# Designing a minibinder against UPF0102 protein J4N31_05215

The target is UPF0102 protein J4N31_05215 from a Chloroflexota bacterium.

Target sequence: MPSARSTLGTRGEALAAAHLEGLGMRIAARNYRSRYGEVDLVAHDGDTLVFVEVKTRRTSSYGTPEESVTPRKLDRLAKTAALYLQEHGLEQRPWRVDLLAIKLGKDGPSINHVRSIVERDPA

Starting binder sequence: MENEFLQVFRDSLDLALARGDAEEVREVAADVRAVIRLGGEATPEERRSLLEYARSVEEEIERR

In silico complex, binder last:
Amino acid sequence: MPSARSTLGTRGEALAAAHLEGLGMRIAARNYRSRYGEVDLVAHDGDTLVFVEVKTRRTSSYGTPEESVTPRKLDRLAKTAALYLQEHGLEQRPWRVDLLAIKLGKDGPSINHVRSIVERDPA
Amino acid sequence: MENEFLQVFRDSLDLALARGDAEEVREVAADVRAVIRLGGEATPEERRSLLEYARSVEEEIERR
């Protein structure tokens, strides 16, 4: 039986996708997997590829709403992004990794969008 | 694209209702209202349908 965390995460991803689309981005992929790890969402922001990590937490039990991305996770995200770009022939596009930290609770969700936690420009 | 994102909310409402979890129903309903407000590719009919469903589940759990 999937836990309540499993459904929480999928709701968080749905909210993240809607947030990105509201900013004018187009969702290209969900749950892209590689040998290095997974990326929750891939989106186009114009010519830029945006790889999105979604961290979802519940606030109904009182607690600090902070989520962080460890250096090891950042490295895995960057490697996974590179593979996505290679598979799709997009190595020459600018790209970045963003974090969406989402809190779910009785007063509605809050979204903290942290842009460019990893950034690469093919110089 | 299909509205896979919106189906998540229906499934979440169904599960919360089946468990009798009034707090979770209310939280998911708030998420529904937020996702509709944020936008995306849902049609007006899909939005209305999901909002109506969330409201009906909220009403049912409150009667228990």

Every structure and every change in binding described here is a computed prediction, and none has been measured.

1. The variant A30W ranks worse than the starting design, which remains the baseline. A30, on the binder's second helix, only grazes the target loop at G105, K106, G108 and P109. With tryptophan there, the complex cannot be modelled reliably. The large ring probably lacks room so close to the loop.

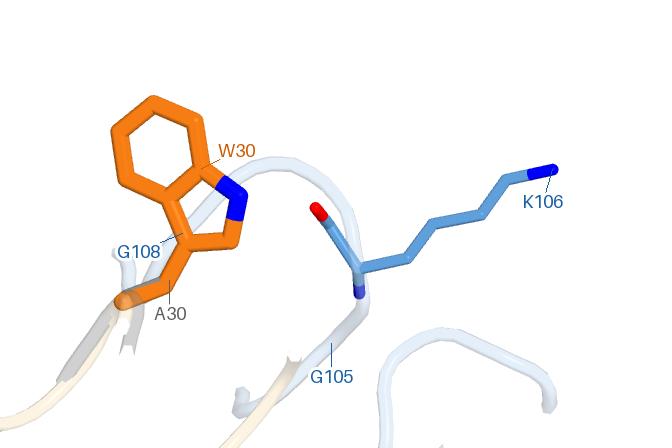
A30W beside target G105, K106 and G108, with the old side chain gray, the new one orange and the target's residues blue. These views use one predicted model apiece and draw its polar contacts as dashes; the text goes by what most predictions agree on, which may be fewer bonds.

2. With R19M+R26M+D31R, predicted affinity is far lower, and the baseline stays. Binder R19 had only brushed target A4 and R26 had no steady partner, but D31 formed a salt bridge with target R11 and lay against target L15. No dependable binding mode emerges. Placing a positive charge opposite R11 is the likeliest cause, though the swaps are not tested separately.

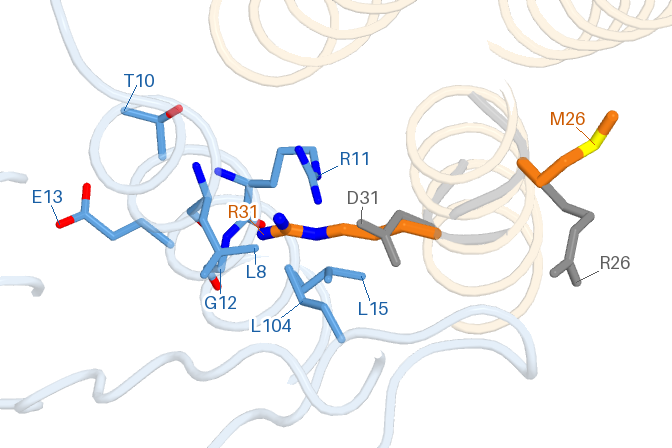
D31R and R26M, overlaid on the earlier pose, with target residues including L8, R11 and L15.

3. R19E is expected to help, and becomes the baseline. Where the arginine on the binder's first helix hardly reached target A4, glutamate rests against target S3 and hydrogen bonds to the A4 backbone. A4 lies at the start of a target helix, where exposed backbone NH groups plausibly welcome a carboxylate. Binder S12 also gains a hydrogen bond to target T7, while binder E4 loses its salt bridge with target R30.

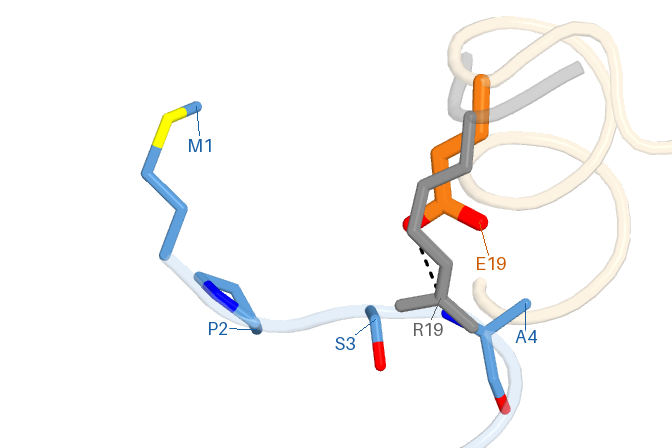
R19E with target M1, P2, S3 and A4.

4. F9M+A16V is expected to be a weaker binder and is dropped. On the first helix, F9 lay against target R11 and A14, whereas methionine keeps only R11. V16 loses alanine's faint touch on target A4, and binder E19 loses its hold on S3 and A4. A flexible chain may replace the flat ring poorly, but either swap could contribute.

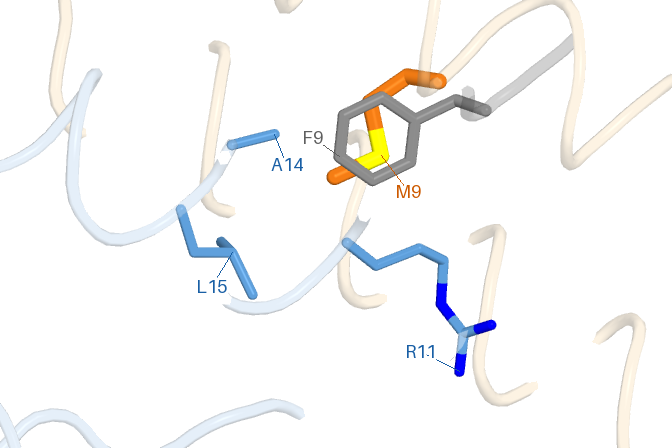
F9M with target R11, A14 and L15.

5. D31E is predicted to stabilize the complex and is carried forward. This second-helix residue keeps its salt bridge with target R11 and now also packs against target L15, L104 and P109. The extra methylene seems to reach these nonpolar neighbours without giving up the charge pair.

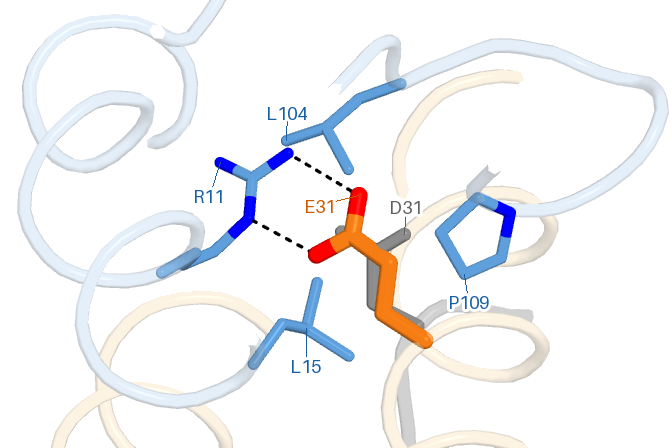
D31E with target R11, L15, L104 and P109.

6. L15F ranks far worse, leaving the baseline unchanged. Binder L15, on the first helix, nestled against target P2, S3 and A4, but phenylalanine only skims A4 and R5. Binder E19 again loses its contacts with S3 and the A4 backbone. The rigid ring probably fits badly here and displaces the target's N-terminal segment.

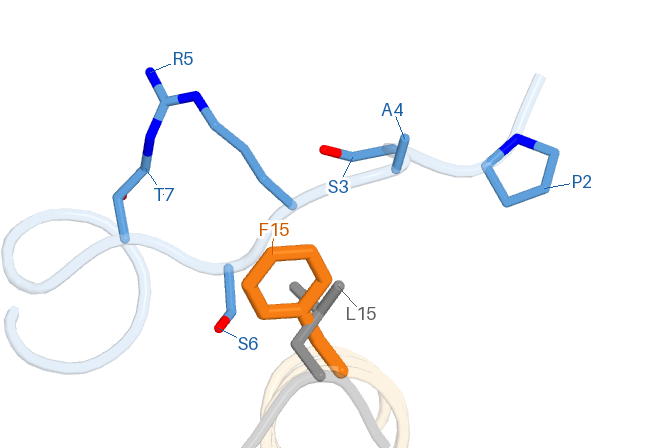
L15F with the target stretch from P2 to T7.

7. V8S+A16S+E19K is expected to hurt greatly and is set aside. Binder V8 had packed against target T7, T10 and R11, A16 had brushed A4, and E19 had bonded to the A4 backbone. The variant's placement is too uncertain to read contacts from. Serine offers less nonpolar surface than valine, and lysine cannot accept the backbone hydrogen bond, so there is more than one plausible cause.

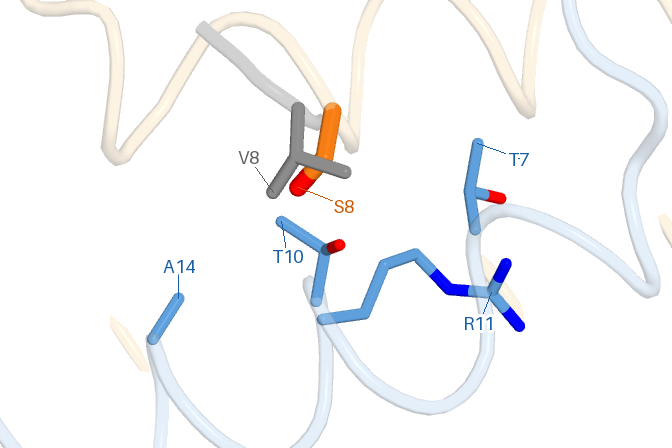
V8S with target T7, T10, R11 and A14.

8. L15P+A16P is predicted to destabilize the complex severely and is not kept. Binder L15 had covered target P2, S3 and A4, with A16 at the edge of A4, and the variant finds no convincing fit. Proline lacks the backbone NH that a helix needs, so consecutive prolines probably distort the first helix.

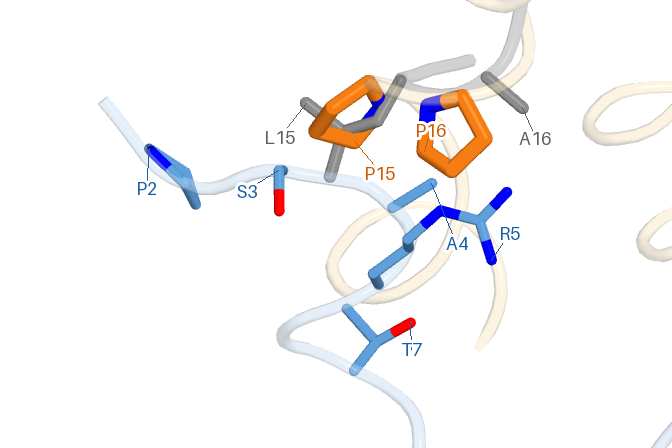
L15P and A16P, overlaid on the earlier pose, with target P2, S3, A4, R5 and T7.

9. For S12T+E41A, predicted affinity is higher, and both swaps enter the baseline. On the first helix, T12 keeps serine's hydrogen bond to target T7 and adds packing against A4 and R11. In the binder's loop, A41 keeps a backbone hydrogen bond to target E21 while removing the negative charge that sat beside it. Added packing and reduced repulsion could each contribute.

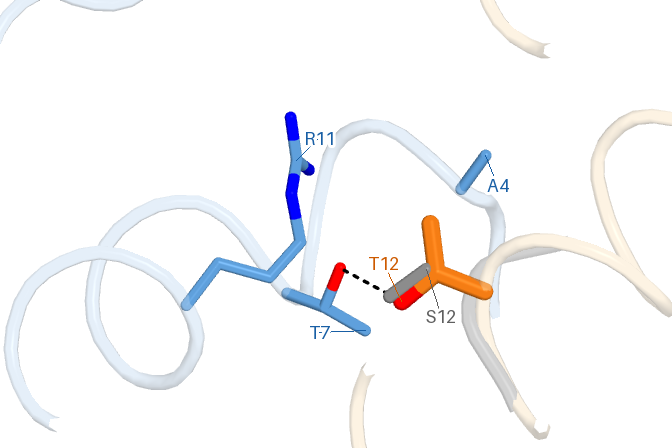
S12T with target A4, T7 and R11.

10. F5D+A34L+A42G ranks better and takes over as the baseline. Binder F5 had packed against target A14, A17, I27, R30 and L41. Aspartate keeps A14 and forms a salt bridge with R30, although it sits near the like charge of target E21. On the second helix, L34 extends alanine's contact with target P109 to L15 and I111, plausibly filling a nonpolar patch. Loop position 42 has no steady partner before or after. Binder E23 and E24 also gain contacts with target R5, and the credit cannot be assigned to one swap.

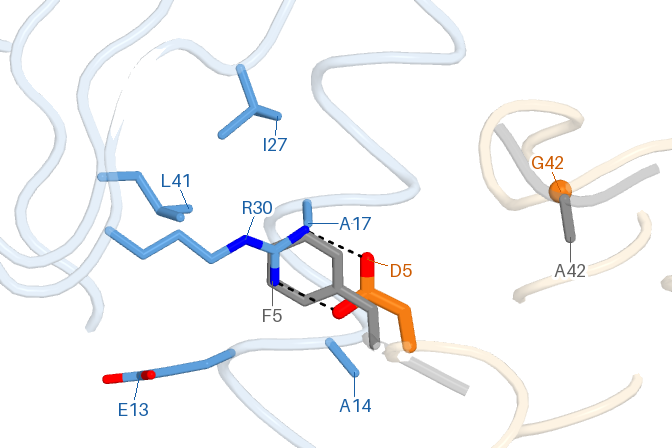
F5D and A42G with target residues including A14, A17, I27, R30 and L41.

11. L15S+E31K is expected to be a much weaker binder, so the baseline holds. Binder L15 had rested on target A4, and E31 had paired with R11 while touching L104 and P109. No trustworthy arrangement is found for the variant. As with D31R, a positive charge facing R11 is a likely problem, and the loss of leucine's packing may add to it.

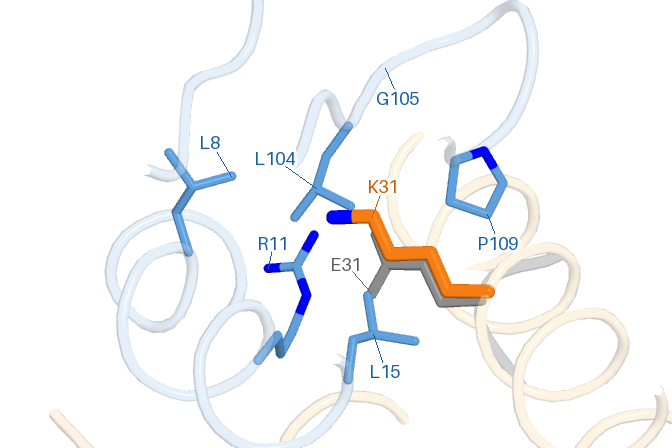
E31K, overlaid on the earlier pose, with target residues including R11, L15, L104 and P109.

12. Predicted affinity is much lower for F9Y+V28M, which is discarded. Binder F9 lay across target R11, A14 and L15. Tyrosine stays on R11 and hydrogen bonds to its backbone, but leaves A14 and L15. On the second helix, M28 touches R11 as valine did. The hydroxyl may pull the ring off its nonpolar seat, though crowding by methionine is also possible.

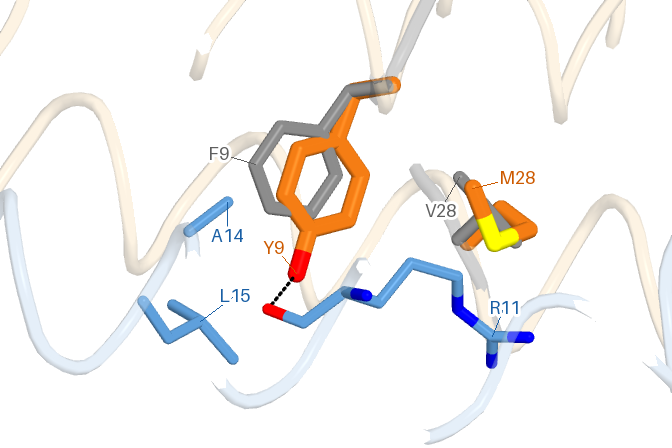
F9Y and V28M with target R11, A14 and L15.

13. F9E ranks far worse and is not adopted. The ring's packing against target R11, A14 and L15 gives way to a complex with no well-defined geometry. This single swap shows that a nearby arginine is not enough reason to introduce an acid. The site appears to need nonpolar bulk, and burying a carboxylate there would be costly.

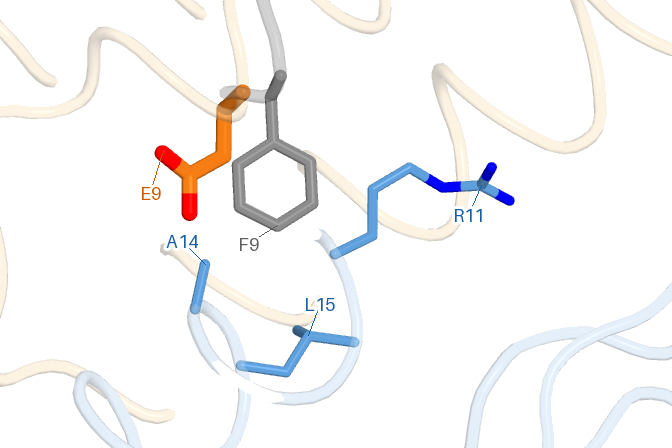
F9E, overlaid on the earlier pose, with target R11, A14 and L15.

14. F9L+T12D+L34M is predicted to destabilize the complex strongly, and the baseline stands. Binder F9 and T12 had flanked target R11, with T12 bonded to T7, while L34 covered target L15, P109 and I111. The new contacts cannot be established. Losing the ring fits the other results at position 9, but the accompanying swaps may matter too.

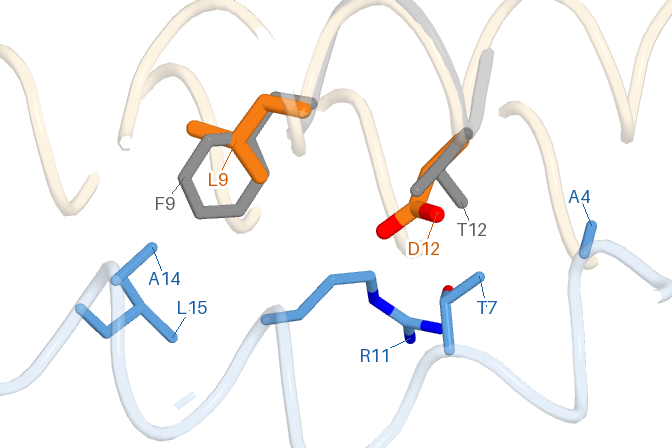
T12D and F9L, overlaid on the earlier pose, with target A4, T7, R11, A14 and L15.

15. E31D ranks about level with the baseline, which keeps E31. Aspartate retains the salt bridge with target R11 but gives up packing on R11, L104 and P109, while binder L38 gains target I111. The negative charge seems to be what matters most. Glutamate's advantage in variant 5 may have faded because binder L34 now covers part of the same patch.

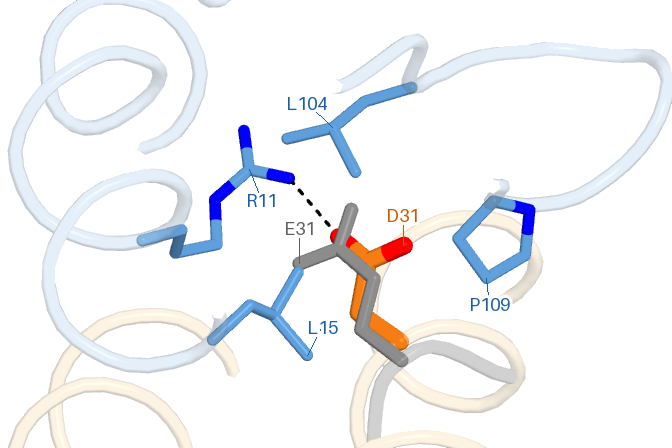
E31D with target R11, L15, L104 and P109.

16. V8W+L34Y is expected to hurt badly and is left behind. Binder W8 keeps valine's contacts with target T10, R11 and A14 and adds S6. Y34 still touches P109 and I111, but trades target L15 for a hydrogen bond to H19. Meanwhile binder D5, F9 and T12 lose packing on A14, R11 and A4, respectively. The larger rings may push the helices out of their fit, outweighing the new contacts.

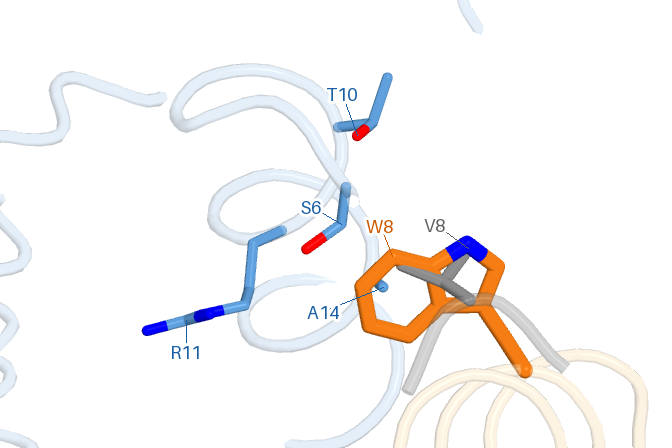
V8W with target S6, T10, R11 and A14.

17. With A16T+D21N, predicted affinity is essentially unchanged, and the baseline is retained. Binder position 16 loses its slight touch on target A4, and loop position 21 loses its salt bridge with target R5. Binder T12 and L15 also part from A4, and T12 from T7. These contacts appear dispensable, perhaps because they lie toward the rim of the interface.

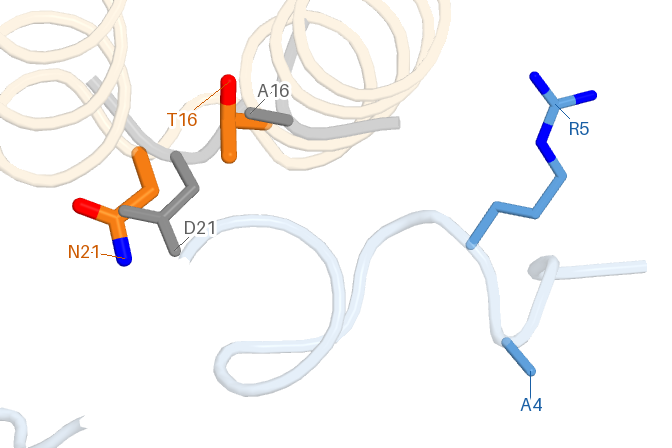
D21N and A16T with target A4 and R5.

18. T12A is expected neither to help nor to hurt, so T12 stays. Threonine packed against target A4 and R11 and hydrogen bonded to T7, whereas alanine only grazes T7 and R11. Those contacts evidently add little in this setting. That hints that E41A mattered more in variant 9, although it is never tested alone.

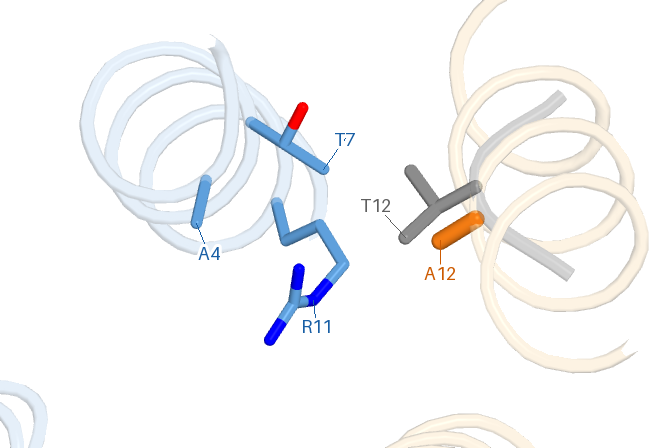
T12A with target A4, T7 and R11.

19. F9I+E27Q ranks worse and is not carried forward. Of the ring's partners, target R11, A14 and L15, isoleucine keeps only A14. On the second helix, Q27 still lies against target G105 and K106, but replaces a salt bridge to R58 with a hydrogen bond and loses the bond to the K106 backbone. Binder E19 also lets go of the A4 backbone. Reduced packing and lost charge could both be responsible.

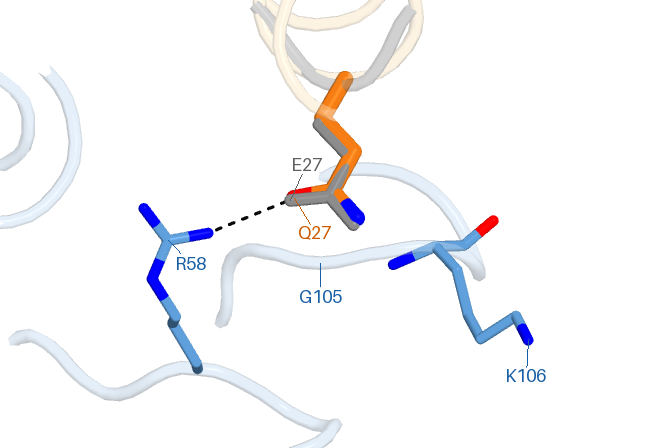
E27Q with target R58, G105 and K106.

The best design overall is variant 10, which carries F5D+S12T+R19E+D31E+A34L+E41A+A42G. It ranks far better than the start, and its interface is predicted with confidence.

Final binder sequence: MENEDLQVFRDTLDLALAEGDAEEVREVAAEVRLVIRLGGAGTPEERRSLLEYARSVEEEIERR

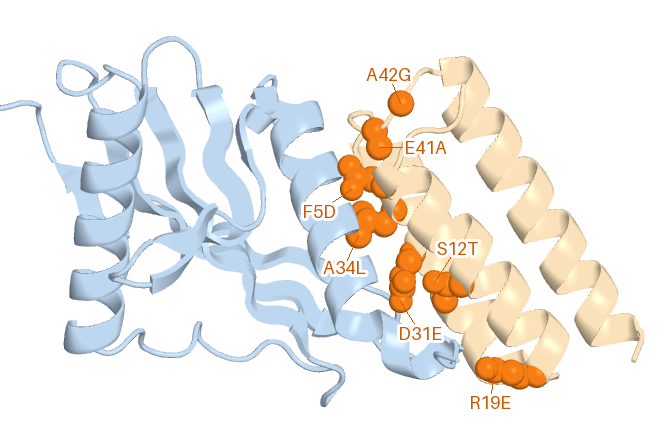
The whole final complex, with the target pale blue, the binder pale orange and the side chains that differ from the start as orange spheres.

The predictions favor a binder that surrounds target R11 with nonpolar packing and negative charge. Binder position 9 does best as phenylalanine, lying across target R11, A14 and L15; every variant that replaces it ranks lower. Position 31 wants either acid to pair with R11, and position 19 favors glutamate at the target's A4 backbone. Binder D5, E24 and E27 supply further acids for target R30, R5 and R58, though their individual worth is untested.

Around these, the models favor moderate aliphatic side chains: binder V8 and V28 by target R11, L15 by target A4, and L34, V35 and L38 along the patch formed by target L15, A18, H19, P109 and I111. Position 12 tolerates alanine, and the charge at 21 appears optional. The predictions argue against large rings at 15 and 30 and a charge at 9. With less certainty, since those swaps came in groups, they also disfavor positive charges at 19 and 31, large rings at 8 and 34, an acid at 41, and prolines within the first helix.